# A nanobody against a Tat pathway signal sequence

The surface covered by this nanobody combined a helical stretch, bearing arginines and hydrophobic side chains, with neighbouring strands of mixed aromatic and charged character. It belonged to the Tat (twin-arginine translocation) pathway signal sequence from Spirosoma endophyticum. All structures and binding effects described here were computed, and none was measured.

Target sequence: MTEYNLNKLTRRKLINLAFTSAAFLAEVTQPAFKLELYYFEGHFIEVSYRKKKPVNEAVHWQICTVNHFPDSPDNTNYLTIYLTQITLPMGKMKN

Starting nanobody: QVQLVESGGGLVQAGGSLRLSCAASRRIRNLQFMAWFRQAPGKEREFVAKIVWKSGSTTYGDSVKGRFTISRDNAEYLVYLQMDSLKPEDTAVYYCAARVLLEEGGRYYVHDYWGQGTQVTVSS

Predicted structure:
């Protein structure tokens, strides 16, 4: 059950999973980049963005990376940037 | 140019209910989802609820799960937030948001629309 294999998903499918089925947990927004953190079935999904200049009146964020990692004590270092915004549902974070 | 307008905020006693509405000023092409966020003074913006526009699938933040319900009127580009069993901790400005997902040449882009917010105050 904790062995859901997100590595088999294409980039497009992983983006769709994050936006349609995963729970939004946290975000970091800076003037030129943005990070979003999602949770799905024992995994974190992180989406990064770069700001694109507006074509007309709309500012667009280009998706740069879509990463994922299991919700395990070994991966808590990836969550430190989000700690002010989340309480992990799966227990204590590992230092 | 799309504008999102929230309504339905106000003062309510703990244990009470409110229903927020968000209306888009026009049709939103390539709409992926609409969502509610909230922000209390001195705190970071918190995710409340999301509804996937095409399927109607919903996702909730842990602090509101079981108490809040997001729903939509797909044809009218309206989204609602039914808030039950309200607590003083739910006091915040509630923002409606809409995310557009664009795909061009194998690249993906998002654009987010945000409303101006509506105040919800829950008294003890």
């Amino acid at each position: 059950m904790t062995e859901y294999n997100l590595n088999k998903l294409t980039r497009r499918k992983l983006i769709n999973l994050a936006f349609t089925s995963a729970a939004f947990l946290a975000e970091v927004t800076q003037p030129a980049f943005k990070l979003e953190l999602y949770y799905f079935e024992g995994h974190f999904i992180e989406v990064s963005y770069r700001k694109k200049k507006p074509v007309n009146e709309a500012v667009h964020w280009q998706i740069c990376t879509v990463n994922h990692f299991p919700d395990s004590p070994d991966n808590t270092n990836y969550l430190t940037i989000y700690l002010t915004q989340i309480t992990l549902p799966m227990g204590k974070m590992k230092n | 140019q799309v504008q999102l307008v929230e309504s339905g905020g106000g003062l309510v006693q703990a244990g009470g209910s409110l229903r927020l509405s968000c209306a888009a000023s026009r049709r939103i092409r390539n709409l992926q989802f609409m969502a509610w966020f909230r922000q209390a003074p001195g705190k970071e913006r918190e995710f409340v609820a999301k509804i996937v526009w095409k399927s109607g699938s919903t996702t909730y933040g842990d602090s509101v799960k079981g108490r809040f319900t997001i729903s939509r009127d797909n044809a009218e580009y309206l989204v609602y937030l039914q808030m039950d069993s309200l607590k003083p901790e739910d006091t915040a400005v509630y923002y409606c948001a809409a995310r557009v997902l664009l795909e061009e040449g194998g690249r993906y882009y998002v654009h987010d629309y945000w409303g101006q917010g509506t105040q919800v105050t829950v008294s003890s």

Residues are numbered sequentially along each chain, without an antibody numbering scheme. At the start, the binder's CDR3 paired backbone to backbone with target Trp61 and Ile63, its CDR2 lay along target Ala18 to Ala23, and its framework Phe37 and Phe47 met target Phe24. Each variant was built on the best design so far, called the incumbent, and compared with it.

## K50W, V52Q and T59I

When K50W, V52Q and T59I were introduced into CDR2, predicted binding declined sharply. Binder Lys50 had hydrogen-bonded to the backbone of target Ala18, Phe19 and Ala22, while binder Val52 and Thr59 rested on target Thr20 and Ala23. The variant could not be placed reliably. Tryptophan cannot reproduce lysine's cluster of hydrogen bonds, though any of the substitutions could have contributed.

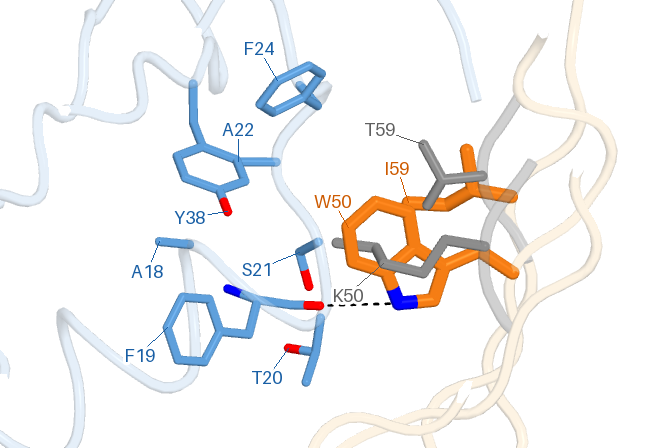
K50W and T59I near target Ala18 to Ala22 and Phe24, with old side chains gray, new ones orange and target residues blue. Dashes in these pictures mark polar contacts in a single prediction; the discussion ignores those that don't recur across predictions.

## Y108L and V110L

For Y108L with V110L, the model expected binding to fall steeply. In CDR3, Tyr108 had covered target Arg12, Ile15 and Ile63, and Val110 had fitted against target Phe19, Tyr49 and Trp61. No dependable pose remained. Both positions also made backbone hydrogen bonds to the target strand, so reshaping their side chains may have disturbed that pairing.

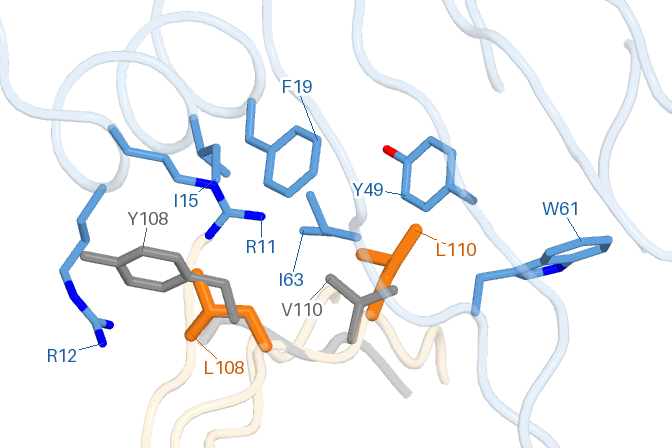
Y108L and V110L beside target Arg12, Ile15, Phe19, Trp61 and Ile63.

## K50F

K50F alone produced looser predicted binding than the incumbent. Binder Phe50 only grazed target Phe19 and Ala22, and the lysine's hydrogen bonds disappeared. Backbone carbonyls need a donor, which a phenyl ring lacks, so this position appeared to value polar chemistry over hydrophobic bulk.

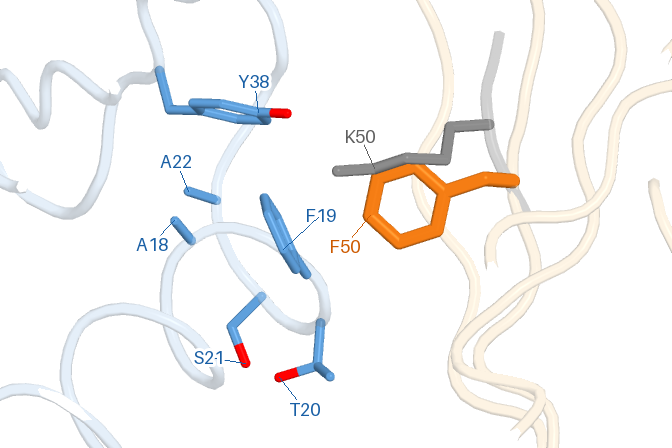
K50F beside target Ala18, Phe19 and Ala22.

## K50L and R99F

With K50L and R99F, modelled binding declined greatly. Arg99, in CDR3, had formed a salt bridge with target Glu36 and a hydrogen bond with target Tyr49, despite the like charge of target Lys34 nearby. Neither replacement could make polar side-chain bonds, which may explain why no convincing complex emerged.

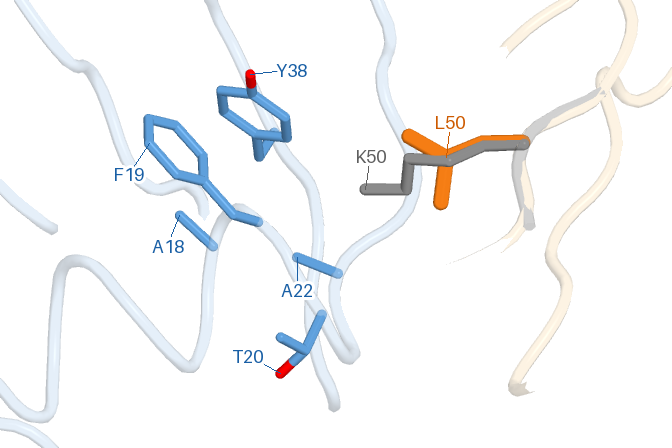
K50L near target Ala18, Phe19 and Ala22, with the variant overlaid on the earlier pose.

## K50I, V52Y and E103Q

For K50I, V52Y and E103Q, binding was expected to fall. Binder Tyr52 spread over target Phe19, Thr20 and Ala22 and hydrogen-bonded to the backbone of target Ala22 and Phe24. However, binder Ile50 merely brushed target Phe24, and neutral Gln103 in CDR3 lost the glutamate's salt bridge to target Arg12. The tyrosine's gains apparently did not cover those losses.

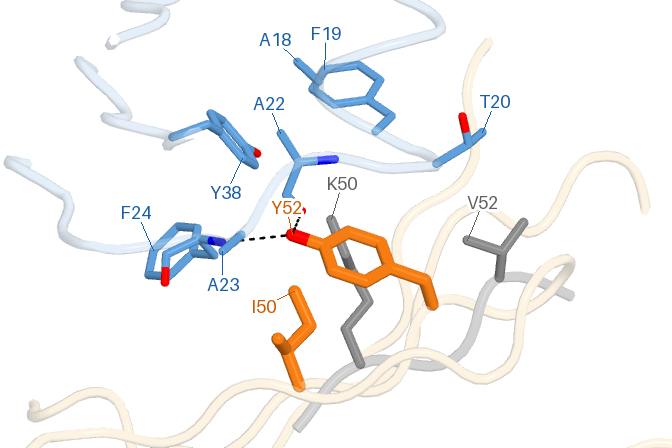
V52Y and K50I among target Phe19, Thr20, Ala22 and Phe24.

## Q32E, S57K and Y109F

Q32E, S57K and Y109F together produced tighter predicted binding. In CDR1, Glu32 lay against target Phe19 as glutamine had. In CDR2, Lys57 reached target Ser21 for packing and a hydrogen bond, where the short serine had made no lasting contact. In CDR3, Phe109 kept target Gln62 but exchanged His60 for Lys52. The added reach was a plausible benefit, although no substitution was isolated. All three were carried forward.

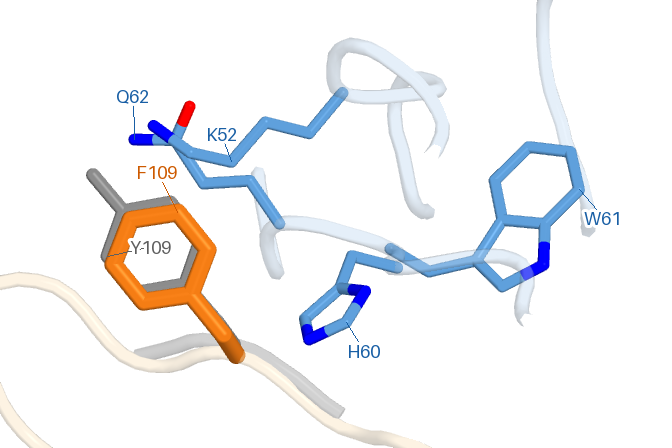
Y109F beside target Lys52, His60, Trp61 and Gln62.

## K50S, R99L and Y108T

When K50S, R99L and Y108T entered the new incumbent, predicted binding declined severely, leaving no credible pose. By now binder Arg99 also touched target Phe19 and hydrogen-bonded to target Tyr38. Leucine could not replace its polar bonds, serine was probably too short to stand in for binder Lys50, and threonine offered less surface than binder Tyr108.

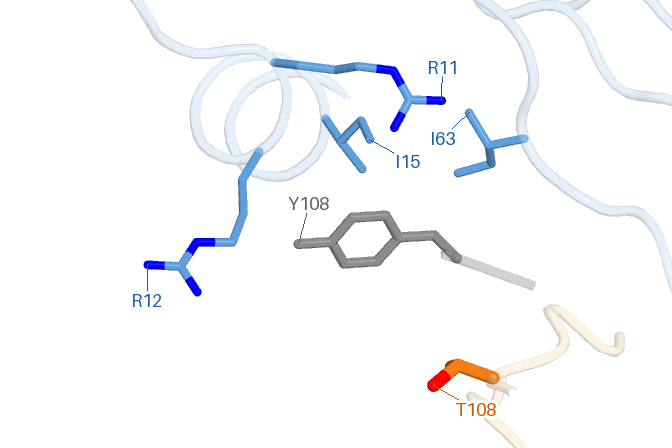
Y108T near target Arg12, Ile15 and Ile63, with the variant superimposed on the earlier pose.

## Y108K and F109W

For Y108K and F109W, the model expected a large fall in binding and found no reliable placement. Lysine at binder position 108 would bring positive charge toward target Arg12 while removing the ring from target Ile15 and Ile63. Tryptophan might also have crowded target Lys52 and Gln62.

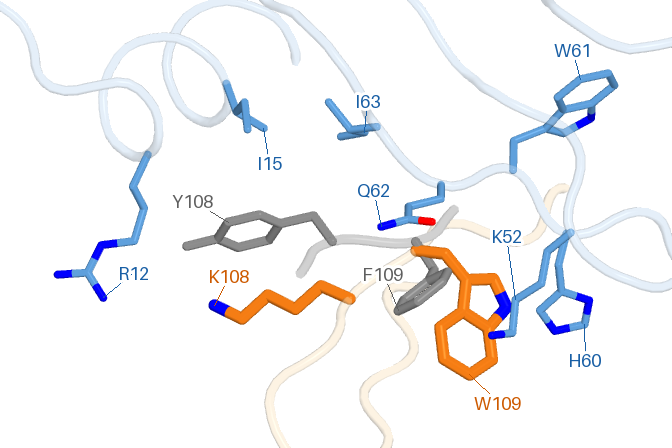
Y108K and F109W near target Arg12, Ile15, Lys52 and Gln62, shown on the earlier pose.

## F33P and H111Q

F33P with H111Q produced looser modelled binding. In CDR1, Pro33 still touched target Phe19. In CDR3, Gln111 stayed against target Ala58 and His60, trading histidine's hydrogen bond to the target Val59 backbone for one to His60. Binder Leu101 and Val110 even gained packing on target Ile15 and Ile63, respectively. These contacts did not explain the decline, though proline may have strained CDR1.

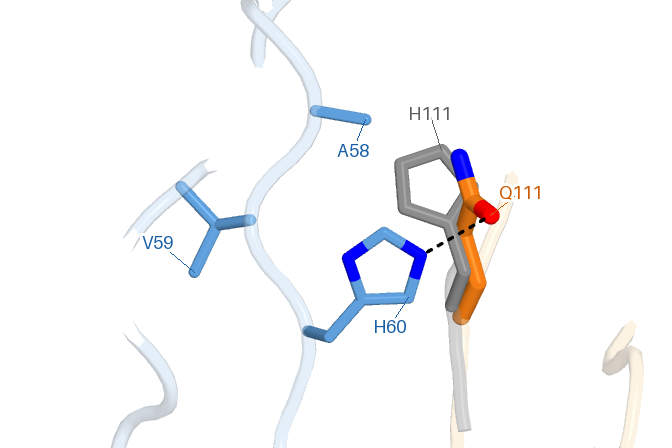
H111Q beside target Ala58, Val59 and His60.

## R99T and R107S

Once R99T and R107S were introduced, predicted binding dropped sharply and the pose became uncertain. Arg107, in CDR3, had scarcely met target Gln62. The likelier cause was therefore the loss of binder Arg99, since threonine is uncharged and probably too short to reach target Glu36.

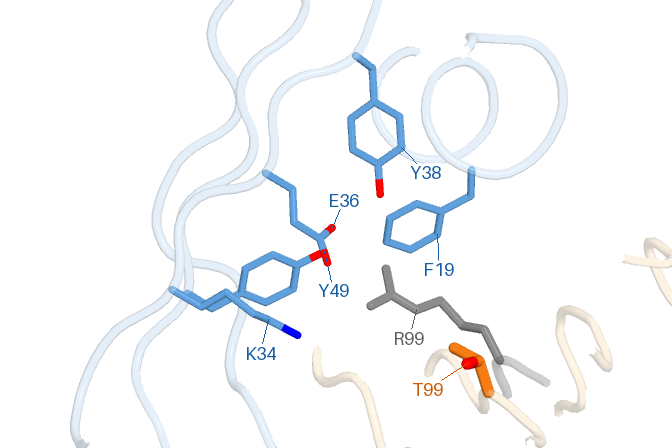
R99T near target Phe19, Glu36, Tyr38 and Tyr49.

## E32L, R99Q and F109W

For E32L, R99Q and F109W, binding was expected to fall heavily, and no trustworthy pose was found. Glutamine at binder position 99 could donate hydrogen bonds but could not form the salt bridge to target Glu36. Any effects of Leu32 near target Phe19, or Trp109 near target Gln62, could not be separated from that loss.

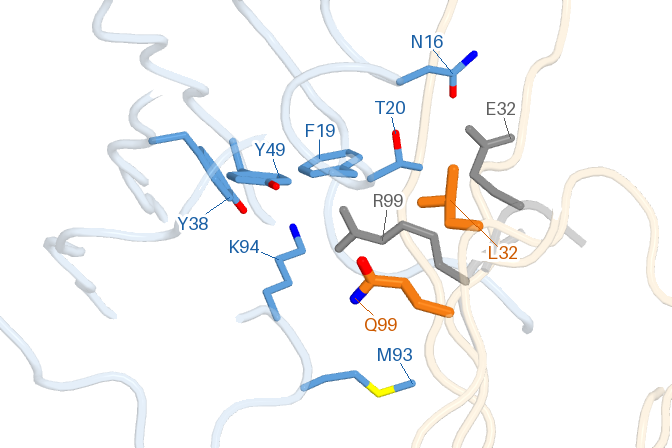
R99Q and E32L near target Phe19, Tyr38 and Tyr49.

## E32D, Y108H and F109L

E32D, Y108H and F109L produced much looser predicted binding, although the complex held together. Binder Asp32 still met target Phe19. Binder His108 retained target Ile15 and the backbone pairing with Ile63, but touched Arg11 in place of Arg12. Binder Leu109 kept target Gln62 and lost Lys52, which now lay near the like-charged binder Arg107. Smaller side chains and repulsion may both have mattered, but only partly explained so large a drop.

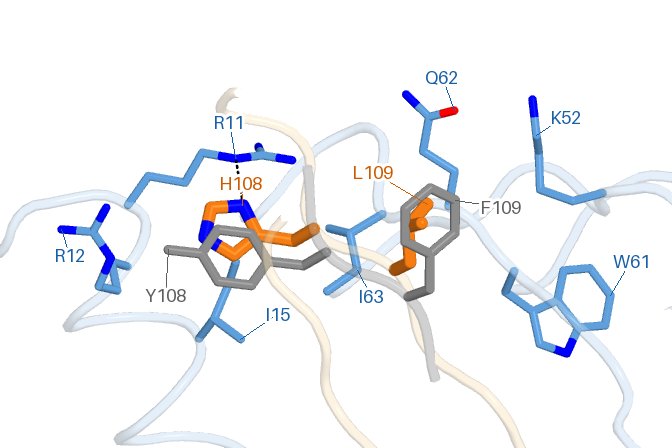
Y108H and F109L among target Arg11, Arg12, Ile15, Lys52 and Gln62.

## R99I, L101F and F109L

With R99I, L101F and F109L in CDR3, modelled binding declined drastically, and the binder had no well-defined position. Binder Leu101 had rested on target Phe19, and Phe109 on target Lys52 and Gln62. Isoleucine could not supply the bonds that binder Arg99 had made to target Glu36, Tyr38 and Tyr49, which may have obscured the other changes.

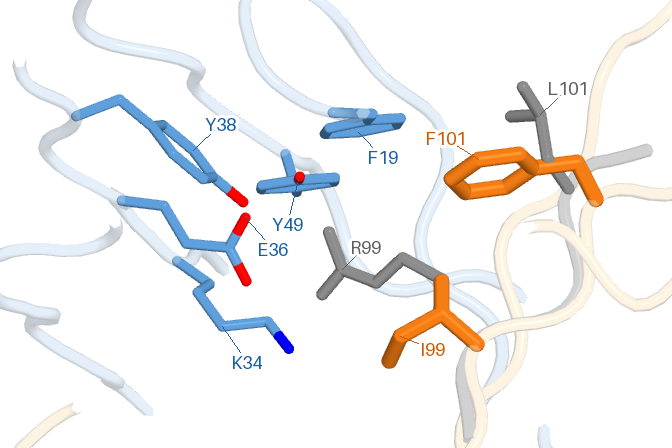
R99I and L101F near target Phe19, Glu36 and Tyr49, with the variant laid over the earlier pose.

## R99L, L101F and R107I

For R99L, L101F and R107I, the model again expected a steep fall and could not settle on a pose. The trio made CDR3 more hydrophobic, but removed the positive partner of target Glu36. That loss was a probable cause, though Phe101 and Ile107 could not be judged individually.

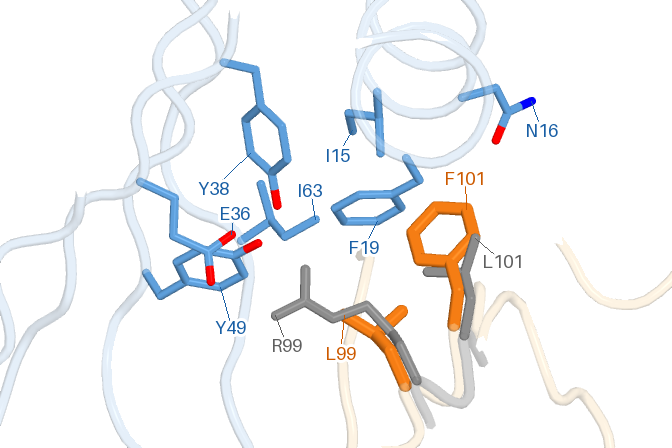
R99L and L101F near target Ile15, Phe19, Glu36 and Tyr49.

## H111D

H111D alone produced tighter predicted binding and was carried forward. Binder Asp111 remained against target Ala58 and hydrogen-bonded to target His60, giving up the bond to the Val59 backbone. A carboxylate is a good acceptor for histidine and may have suited it better than the earlier glutamine.

The wider interface shifted too. Binder Leu101 gained target Ile15 and binder Tyr108 gained target Arg11, while binder Lys50 lost its bond to target Ala18 and framework Glu44 lost its packing on target Gln85.

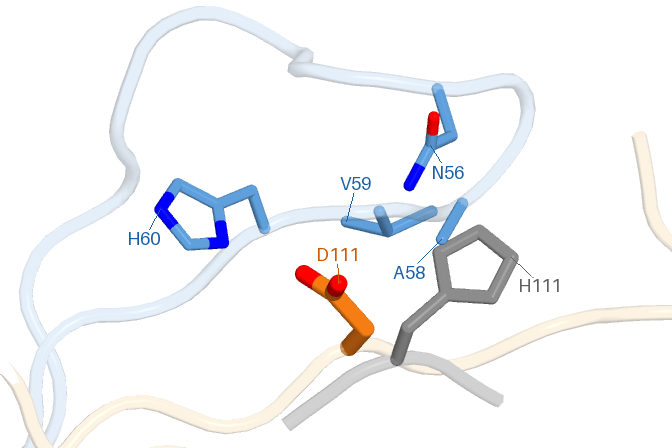
H111D beside target Ala58, Val59 and His60.

## F33Y and L101F

When F33Y and L101F were introduced, predicted binding improved, and both joined the incumbent. Binder Tyr33 kept the contact with target Phe19. Binder Phe101 lay against target Ile15 and Phe19 as leucine had, perhaps covering them more fully, and binder Glu103 regained its salt bridge to target Arg12. Unlike the earlier variants containing L101F, this one retained Arg99.

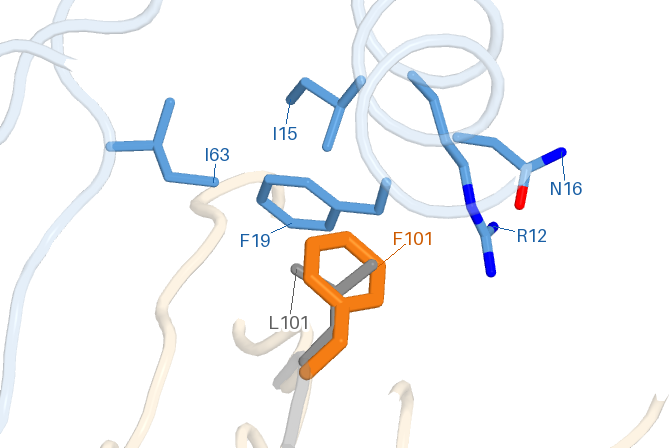
L101F beside target Arg12, Ile15 and Phe19.

## Y33R, R99E and D111T

For Y33R, R99E and D111T, binding was expected to fall sharply, with no reliable pose. Reversing the charge at binder position 99 would set a glutamate against target Glu36, a likely source of repulsion. The variant also removed binder Tyr33's ring from target Phe19 and binder Asp111's carboxylate from target His60.

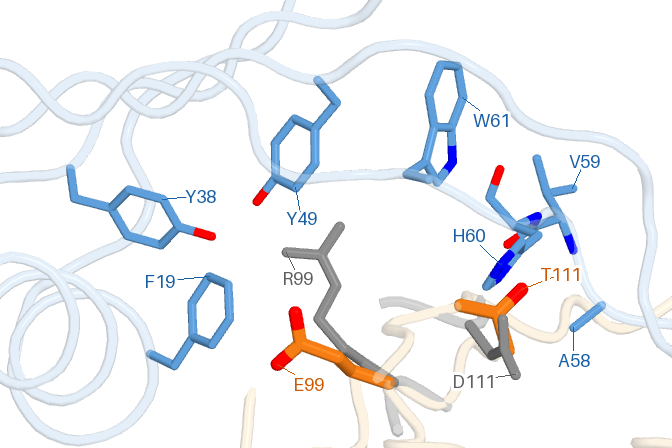
R99E and D111T near target Phe19, Tyr49 and His60, displayed on the earlier pose.

## Y33A

Y33A produced roughly equivalent predicted binding, and the incumbent was kept. Binder Ala33 no longer reached the target, binder Arg99 lost contact with target Phe19, and binder Lys50 lost its bond to target Ala22. The ring at position 33 thus seemed dispensable, hinting that L101F had supplied the earlier gain.

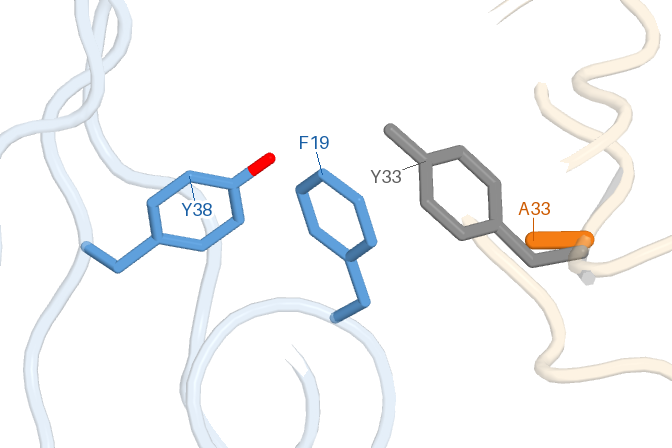
Y33A near target Phe19 and Tyr38.

## The resulting design

The best design carried Q32E, F33Y, S57K, L101F, Y109F and H111D. It was predicted to bind far better than the starting nanobody, with a confidently modelled interface.

Final nanobody: QVQLVESGGGLVQAGGSLRLSCAASRRIRNLEYMAWFRQAPGKEREFVAKIVWKSGKTTYGDSVKGRFTISRDNAEYLVYLQMDSLKPEDTAVYYCAARVFLEEGGRYFVDDYWGQGTQVTVSS

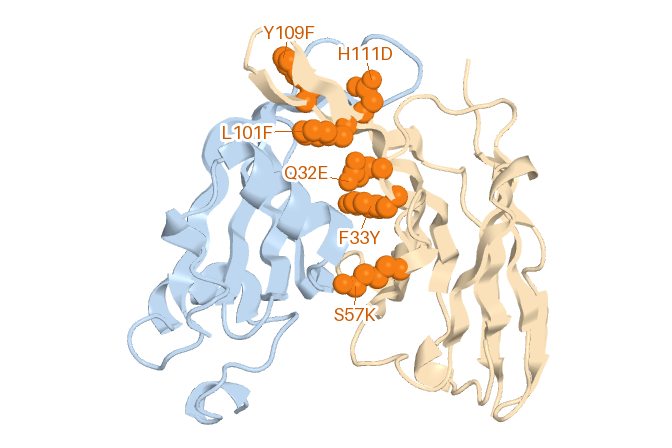
The final complex, with the target pale blue, the binder pale orange and side chains that differ from the start as orange spheres.

## What this target wanted from a binder

The predictions favored long, positive hydrogen-bond donors at binder positions 50 and 99: lysine for the target backbone around Phe19 and Ala22, and arginine for target Glu36 and Tyr49. Every variant replacing either fared worse, although only Lys50 was changed alone.

Along the target strand, they favored keeping binder Tyr108 and Val110, which combined backbone pairing with hydrophobic packing, and placing aspartate at 111 beside target His60. With less certainty, they favored binder Phe101 over target Ile15 and Phe19, Glu103 opposite target Arg12, and the combination of Glu32, Lys57 and Phe109. Binder position 33 tolerated alanine.

The changes to avoid, according to the predictions, were trading the polar anchors at 50 and 99 for hydrophobic or short side chains, reversing the charge facing target Glu36, and shrinking or charging the aromatic residue at binder position 108.